# Substitutions in a minibinder against a Bacillales glycosyltransferase

The target is a glycosyltransferase family 2 protein from Bacillales, possibly a single domain of it.

Target sequence: MKVSVITAVFNGEAYIQEAIDSILGQTYTDLEYIIVNDGSTDKTREILDRIQDPRVKVIHLPENQGAARCMNLAASHATGEWIAVQDADDISLPRRLELQVEHIRKNPKLVLVGSKIDCISGDEGGN

Starting minibinder: RRSRSEGVALAIRRKGVTSLEEQAERAARAAEGISDKEDLEAVLRLLRRFLRRYGLPDEPVSALFRRVRQ

Backbone model:
């Protein structure tokens, strides 16, 4: 099951490397990571351009468009069954995606999974 | 100095979907089947927090959240 991780970043030179490392180091490896650079003016672009993991797609915008547009742009490139949000200034624990996928597999009706203990079953009419 | 997000690590099912706010609205409607009011409120609060964190349109989810709380 492929998971599409999405991140929008603006001027994230102080924290984006750790966020990237936390996703590429996940114990669950069947992922793509789509990162939208929202026209950063610091070293964010250079950091993103150094990534050499084939699971990563980086999209550089020429100028800031705002987080909402960047997140939806990243989502529009997603091909996975699930979209996982990764804040640019956050670090995911090593087993985040493994545990989330484990919950999804145990309850195929899930439409939303939060952190740790937030697992929510939902029916979209006709489920 | 390390900035940690206070947000929740969210994952949402992608199914022929156009926008994240439409996906969140679909999840909120699916959650209406939850019988426990506290659990329903927690789901809607999570979705609203996510939408607001990124400046995404949140009115359909916020309207439902307000209705459930009353």
């Amino acid at each position: 099951m492929k998971v599409s991780v999405i991140t929008a970043v603006f001027n994230g030179e102080a924290y984006i490397q750790e966020a990237i490392d936390s996703i590429l180091g996940q114990t669950y490896t069947d992922l793509e990571y789509i990162i939208v650079n929202d026209g950063s003016t610091d070293k964010t672009r250079e950091i993103l351009d150094r990534i050499q993991d084939p699971r990563v797609k980086v999209i550089h915008l020429p100028e800031n468009q705002g987080a909402a547009r960047c997140m939806n742009l990243a989502a529009s490139h997603a091909t996975g069954e699930w979209i996982a949000v990764q804040d640019a200034d956050d670090i995911s624990l090593p087993r985040r995606l493994e545990l989330q996928v484990e919950h999804i597999r145990k309850n195929p009706k899930l439409v939303l999974v939060g952190s740790k203990i937030d697992c929510i079953s939902g029916d979209e009419g006709g489920n | 100095r390390r900035s940690r997000s206070e947000g929740v690590a969210l994952a949402i099912r992608r199914k022929g979907v156009t926008s994240l706010e439409e996906q969140a609205e679909r999840a909120a409607r699916a959650a209406e089947g939850i019988s426990d009011k506290e659990d329903l409120e927690a789901v809607l609060r999570l979705l609203r927090r996510f939408l607001r964190r990124y400046g995404l349109p949140d009115e359909p989810v916020s309207a439902l959240f307000r209705r459930v709380r009353q």

All structures and binding effects described here were computed, and only experiments could confirm them.

## Round 1: Leu10→Tyr, Arg13→Thr, Gln23→Glu

On the binder's strand, Leu10 paired backbones with target Val85, hydrogen-bonded to Arg96 and packed against Leu112. Binder Arg13 formed a salt bridge with target Glu81, lay against Trp82 and Val111, and hydrogen-bonded to nearby backbone. Gln23, in the binder's first helix, grazed target Ile83.

The variant was a far poorer predicted binder than the start, which remained the current lead. Tyr10 held only target Val85, and Glu23 made no lasting contact. Thr13 was probably too short to replace arginine's network, although any of the substitutions could have contributed.

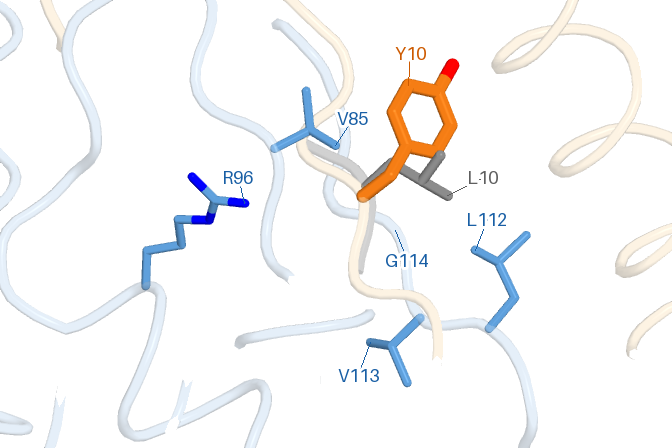
Leu10→Tyr near target Val85, Arg96 and Leu112, with the old side chain gray, the new one orange and target residues blue. Only one of the repeated predictions is pictured each time, with dashes for its possible hydrogen bonds; the description keeps to bonds found in a majority of the models.

## Round 2: Ala9→Arg, Ile12→Leu

Binder Ala9, just before the strand, touched target Arg96, Gln100 and Ser115. Ile12 paired backbones with target Ile83 and packed on Leu112.

This pair was predicted to bind better and became the current lead. Arg9 gave up target Ser115 but formed a salt bridge with Asp90, while Leu12 kept isoleucine's contacts. The new charge pair was the likelier source of the gain.

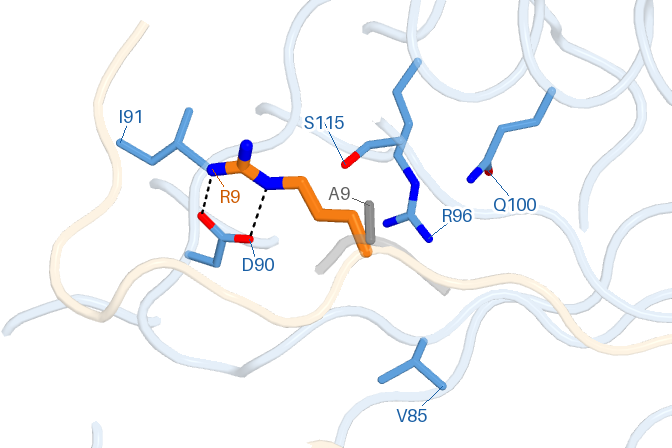
Ala9→Arg near target Asp90, Arg96 and Ser115.

## Round 3: Gly7→Lys, Arg9→Tyr, Arg13→Leu

Binder Gly7, in a loop, brushed target Asp87 and Asp90, while Arg9 and Arg13 bridged to target Asp90 and Glu81, respectively.

The combination was predicted to be harmful and was dropped. The binder shifted, with Lys7 bridging to target Asp87 and Tyr9 packing on Ser92, Arg96 and Ile117. These gains apparently could not offset losing both arginine salt bridges.

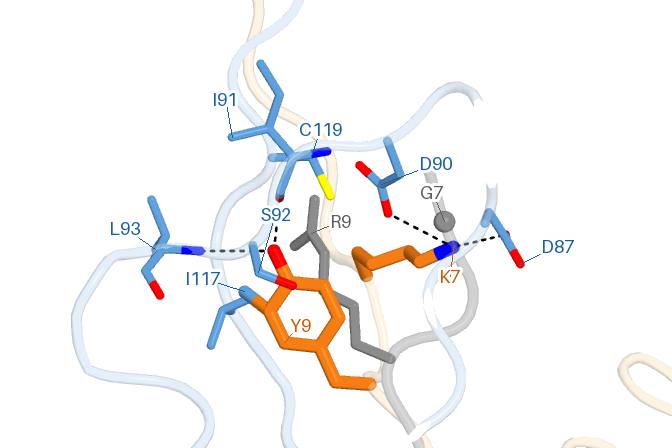
Arg9→Tyr and Gly7→Lys near target Asp87, Asp90, Ser92 and Ile117.

## Round 4: Arg13→Leu, Glu21→Leu

Besides its salt bridge, binder Arg13 hydrogen-bonded to the backbone of target Pro108 and Leu110. Glu21, in the first helix, hydrogen-bonded to target Asn72.

Predicted binding was far worse, so the current lead stood. Leu13 still packed on target Trp82 and Val111, but a hydrocarbon side chain cannot form hydrogen bonds. Leu21 and its neighbor Leu20 both lost target Asn72. These sites seemed to need polar groups.

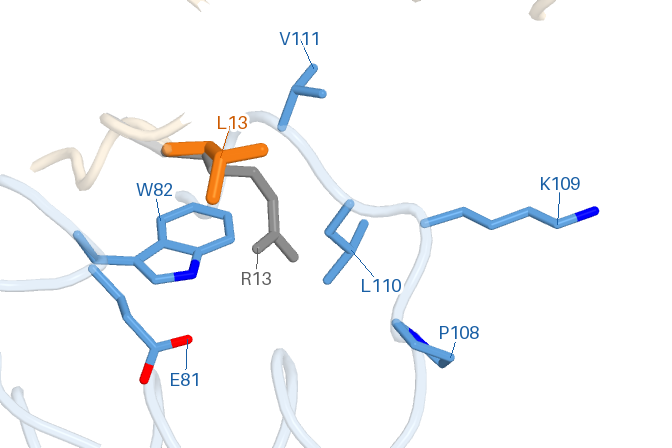
Arg13→Leu near target Glu81, Trp82, Pro108 and Val111.

## Round 5: Ala11→Met, Gln23→Leu

Binder Ala11, mid-strand, packed on target Trp82 and Ala84 and paired backbones with Val113. Gln23 only skimmed target Ile83.

The result, a better predicted binder, became the current lead. Met11 kept alanine's contacts and also reached target Val3, Gln100 and Ile104, while Leu23 stayed peripheral. The long, flexible methionine probably filled a largely hydrophobic space that alanine had left open.

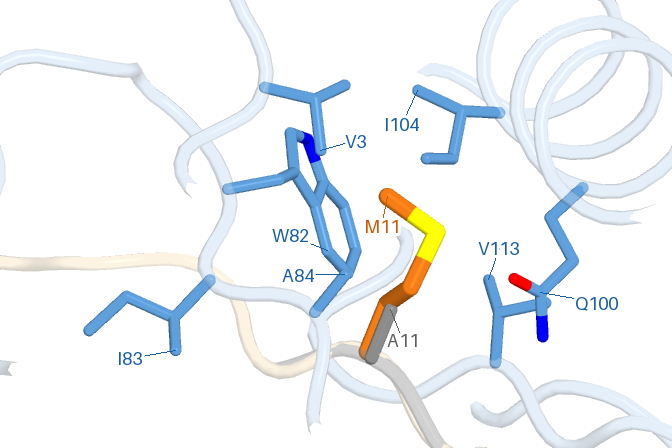
Ala11→Met near target Val3, Trp82, Gln100 and Ile104.

## Round 6: Arg9→Ala, Phe50→Tyr

In the current lead, binder Arg9 engaged both target Asp90 and the Ile91 backbone. Phe50, in the second helix, rested on target Val85.

These substitutions were predicted to be very harmful and were discarded. Ala9 lost both polar contacts, a plausible cause. Tyr50 still touched target Val85, but binder Leu10 no longer packed there, so the added hydroxyl may also have disturbed this patch.

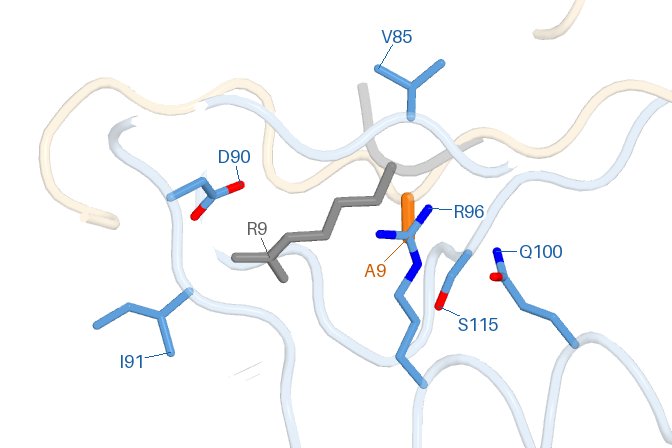
Arg9→Ala near target Asp90, Ile91 and Arg96.

## Round 7: Leu20→Ala, Ala42→Gly, Phe50→Met

Binder Leu20, in the first helix, nestled among target Ile6, Met71, Asn72, Ala75 and Ile83. In the second helix, Ala42 grazed target Ile117 and Phe50 covered Val85.

The variant was predicted to bind far worse than the current lead and was set aside. Ala20 kept only a backbone hydrogen bond to target Asn72, and neither Gly42 nor Met50 held the target. Lost hydrophobic packing was the likely cost, and glycine may also have loosened the helix.

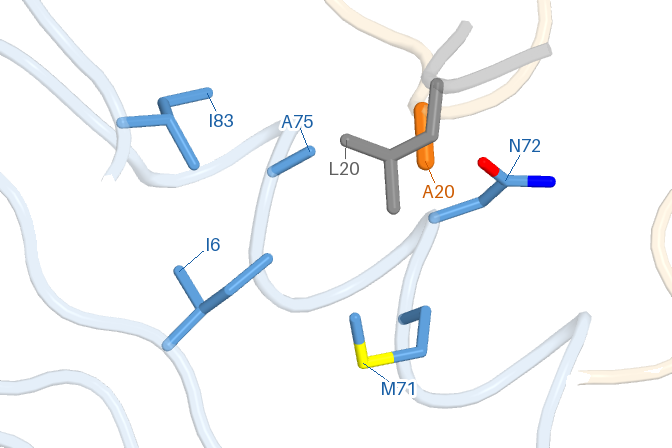
Leu20→Ala near target Ile6, Met71, Ala75 and Ile83.

## Round 8: Lys15→Glu, Leu46→Met

Binder Lys15 sat in a loop without a lasting target contact, and Leu46, in the second helix, packed on target Ile117.

The pair was predicted to be harmless but offered no gain, so it was not kept. Glu15 remained free, and Met46 packed on target Leu112 and Gly114 instead. One nonpolar contact seemed about as useful as another here.

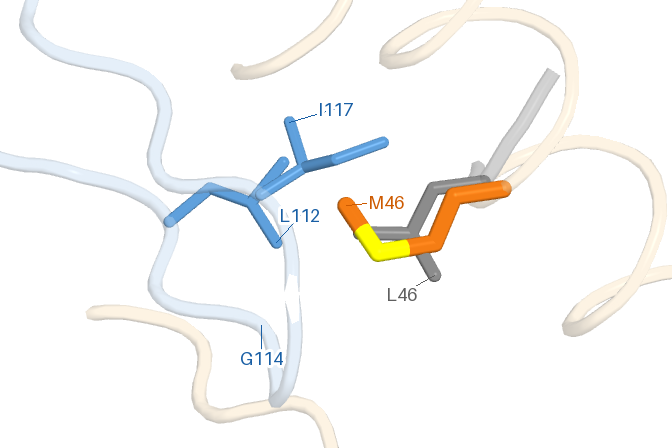
Leu46→Met near target Leu112, Gly114 and Ile117.

## Round 9: Arg9→His, Leu20→Tyr

Binder Arg9 supplied the salt bridge to target Asp90, and Leu20 filled the pocket around target Met71 and Ile83.

This was a far poorer predicted binder, leaving the current lead in place. His9 hydrogen-bonded to target Asp90 but lost the Ile91 backbone. Tyr20 packed on target Asn72 and Val85 and lost the rest of the pocket, which may not accommodate a large ring.

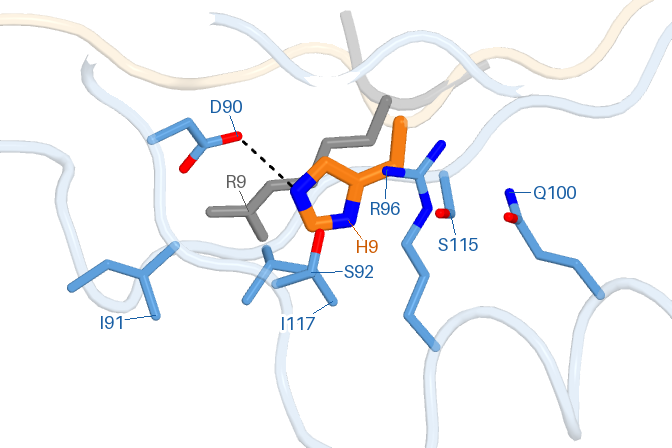
Arg9→His near target Asp90, Ile91 and Ser115.

## Round 10: Glu6→Asp, Leu56→Ala

Binder Glu6 brushed target Lys116, and Leu56, in the loop after the second helix, packed against target Ala68.

The design was predicted to bind much worse and was dropped. Asp6 lost contact, and Ala56 only grazed target Ala68. Binder Leu20 also lost its packing on target Ile6 and Asn72, suggesting that Leu56 had helped to seat it.

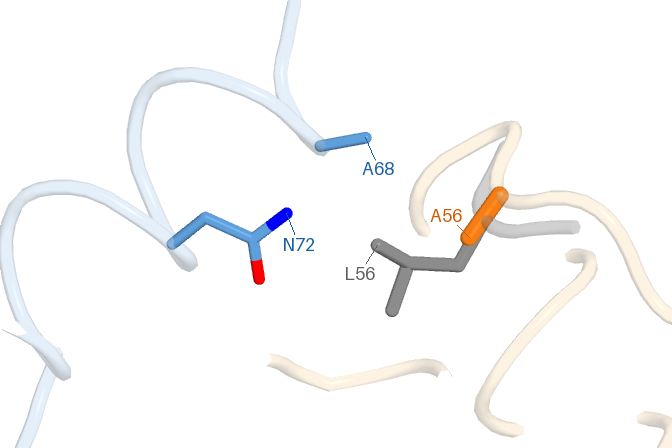
Leu56→Ala near target Ala68 and Asn72.

## Round 11: Met11→Leu, Ala30→Leu

Binder Met11 extended to target Val3 and Ile104. Ala30, in the first helix, lightly touched target Val111, Ser121 and Gly122.

Together the substitutions were predicted to be harmful, and the current lead stayed. Leu30 packed on target Val111, but Leu11 no longer reached Val3 or Ile104. The shorter, branched leucine apparently filled this pocket less well than methionine.

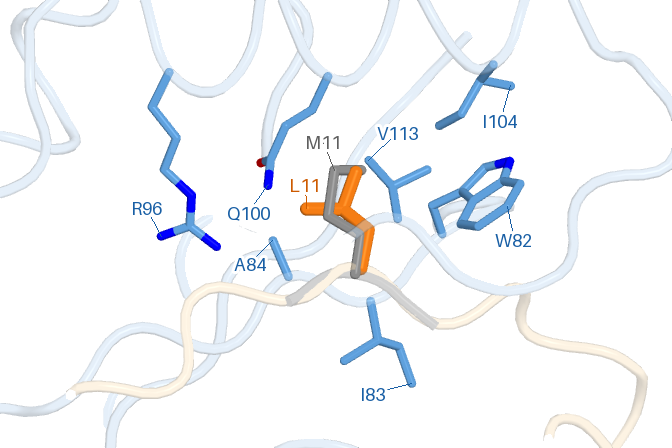
Met11→Leu near target Trp82, Gln100 and Ile104.

## Round 12: Arg9→Gln, Arg53→Val

Binder Arg9 bridged to target Asp90, while Arg53, in the second helix, bridged to target Asp87 and Asp89.

Predicted binding was essentially unchanged, and the variant was not adopted. Gln9 hydrogen-bonded to both target Asp90 and the Ile91 backbone, while Val53 merely brushed Asp87. A long hydrogen-bond donor might therefore suffice at position 9, and the salt bridges of Arg53 appeared dispensable in this combination.

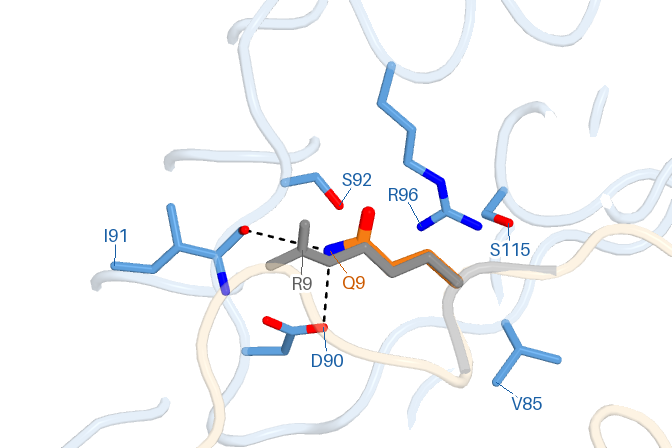
Arg9→Gln near target Asp90, Ile91 and Arg96.

## Round 13: Gly7→Pro, Ser19→Thr, Asp39→Arg

Binder Gly7 and the second helix's Asp39 had no stable target contacts. Ser19, just before the first helix, grazed target Asn72.

The trio was predicted to be helpful and became the current lead. Pro7 packed on target Asp90, Thr19 on Asn72 and Arg39 on Asn127, while binder Arg2 gained target Tyr15. Proline may also have stiffened its loop, but the individual contributions could not be separated.

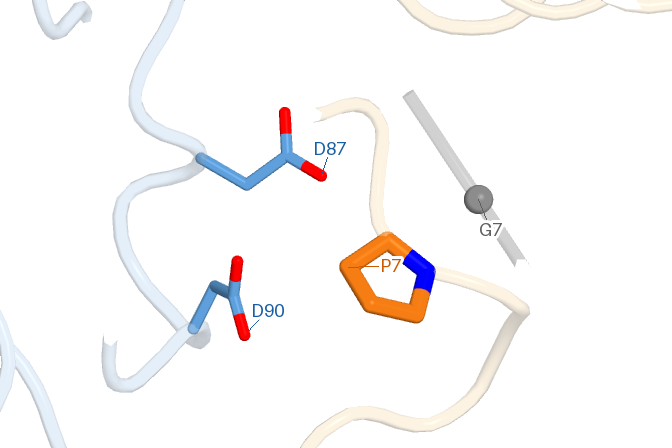
Gly7→Pro near target Asp87 and Asp90.

## Round 14: Arg2→Leu, Val8→Ile

Binder Arg2 bridged to target Glu18, packed on Tyr15 and hydrogen-bonded to the Ala14 backbone. Val8 hydrogen-bonded through its backbone to target Asp87.

The variant was predicted to bind about equally well, so the current lead was retained. Leu2 lost all of arginine's contacts, while Ile8 added packing on target Val85 and Asp87. Either the effects canceled, or the contacts near the binder's tip mattered little.

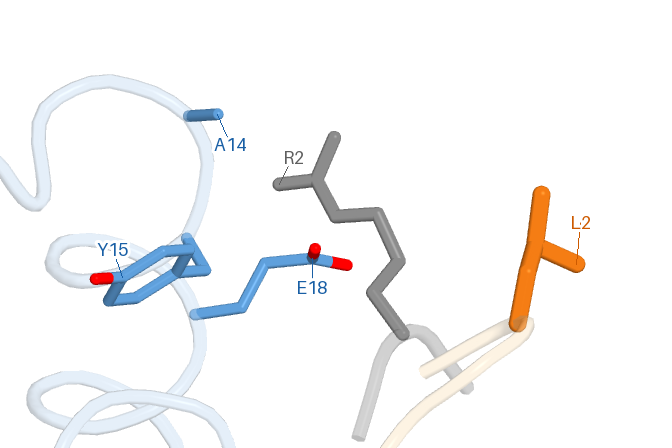
Arg2→Leu near target Ala14, Tyr15 and Glu18.

## Round 15: Arg1→Gln, Leu10→Lys

Binder Arg1 packed on target Ile91 and hydrogen-bonded to its backbone. Leu10 paired with and packed on target Val85, and hydrogen-bonded to Arg96.

A poorer predicted binder resulted and was not carried forward. Gln1 lost its hold, and Lys10 kept only the backbone pairing. A charged side chain probably suited the nonpolar surroundings of target Val85 poorly.

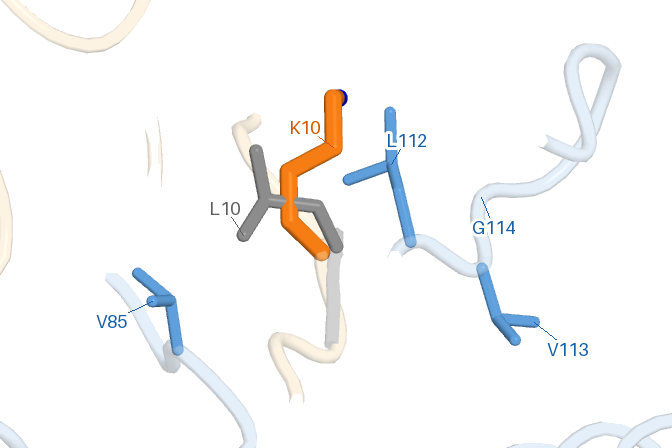
Leu10→Lys near target Val85, Leu112 and Gly114.

## Round 16: Glu21→Lys, Val43→Ala, Arg53→Asn

Binder Glu21 hydrogen-bonded to target Asn72, Val43 in the second helix packed on target Ile120, and Arg53 bridged to target Asp87.

The variant was predicted to bind worse, so the current lead was kept. Lys21 and Asn53 made no lasting contacts, while Ala43 still touched target Ile120. Since replacing Arg53 had been tolerated in round 12, the lost Asn72 bond or the smaller side chain at 43 seemed likelier causes.

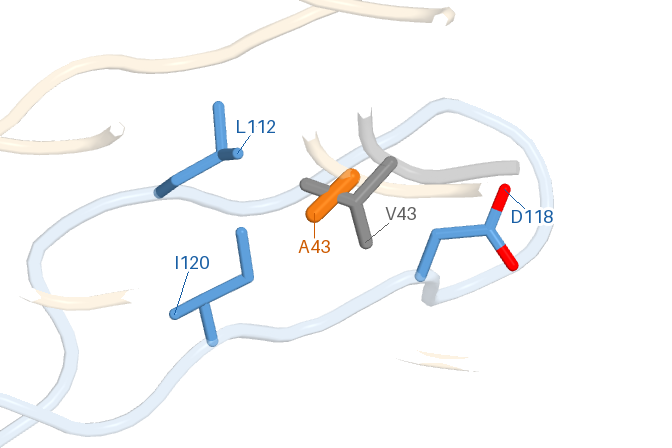
Val43→Ala near target Leu112, Asp118 and Ile120.

## The final design

The best design came from round 13 and carried Gly7→Pro, Ala9→Arg, Ala11→Met, Ile12→Leu, Ser19→Thr, Gln23→Leu and Asp39→Arg. It was a far better predicted binder than the start, with a confidently modelled interface.

Final sequence: RRSRSEPVRLMLRRKGVTTLEELAERAARAAEGISDKERLEAVLRLLRRFLRRYGLPDEPVSALFRRVRQ

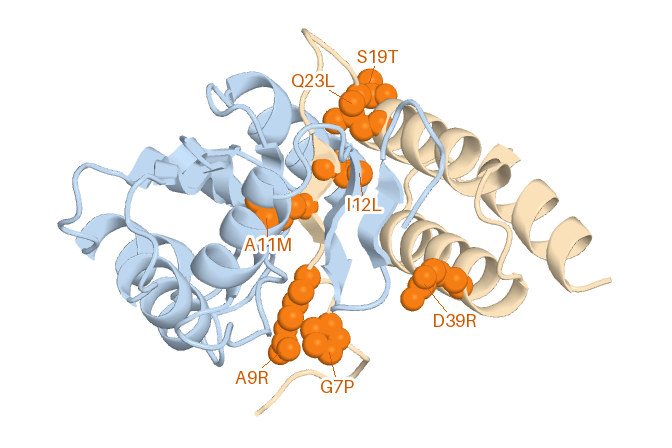
The final complex, with the target pale blue, the binder pale orange and side chains that differ from the start as orange spheres.

## What this target wants from a binder

The predictions favored a binder strand, residues 10 to 13, paired with target Ile83 and Val85 on one side and Val111 and Val113 on the other. Along it they favored leucine at 10, methionine's reach at 11 and arginine at 13. Position 9 suited arginine, or possibly glutamine, facing target Asp90.

Beyond the strand, they favored leucine in the pocket at 20, a hydrogen-bond acceptor at 21 for target Asn72, and nonpolar packing from Phe50 and Leu56. Pro7, Thr19 and Arg39 helped as a group. Binder Arg14 and Tyr54 also made extensive contacts but were never varied, while positions 2, 8, 15, 46 and 53 appeared more tolerant.

Because substitutions always came in groups, these preferences remain inferences. The predictions argued against removing Arg13, putting tyrosine or lysine at 10, making position 20 much smaller or larger, and shortening the side chains at 11 or 56.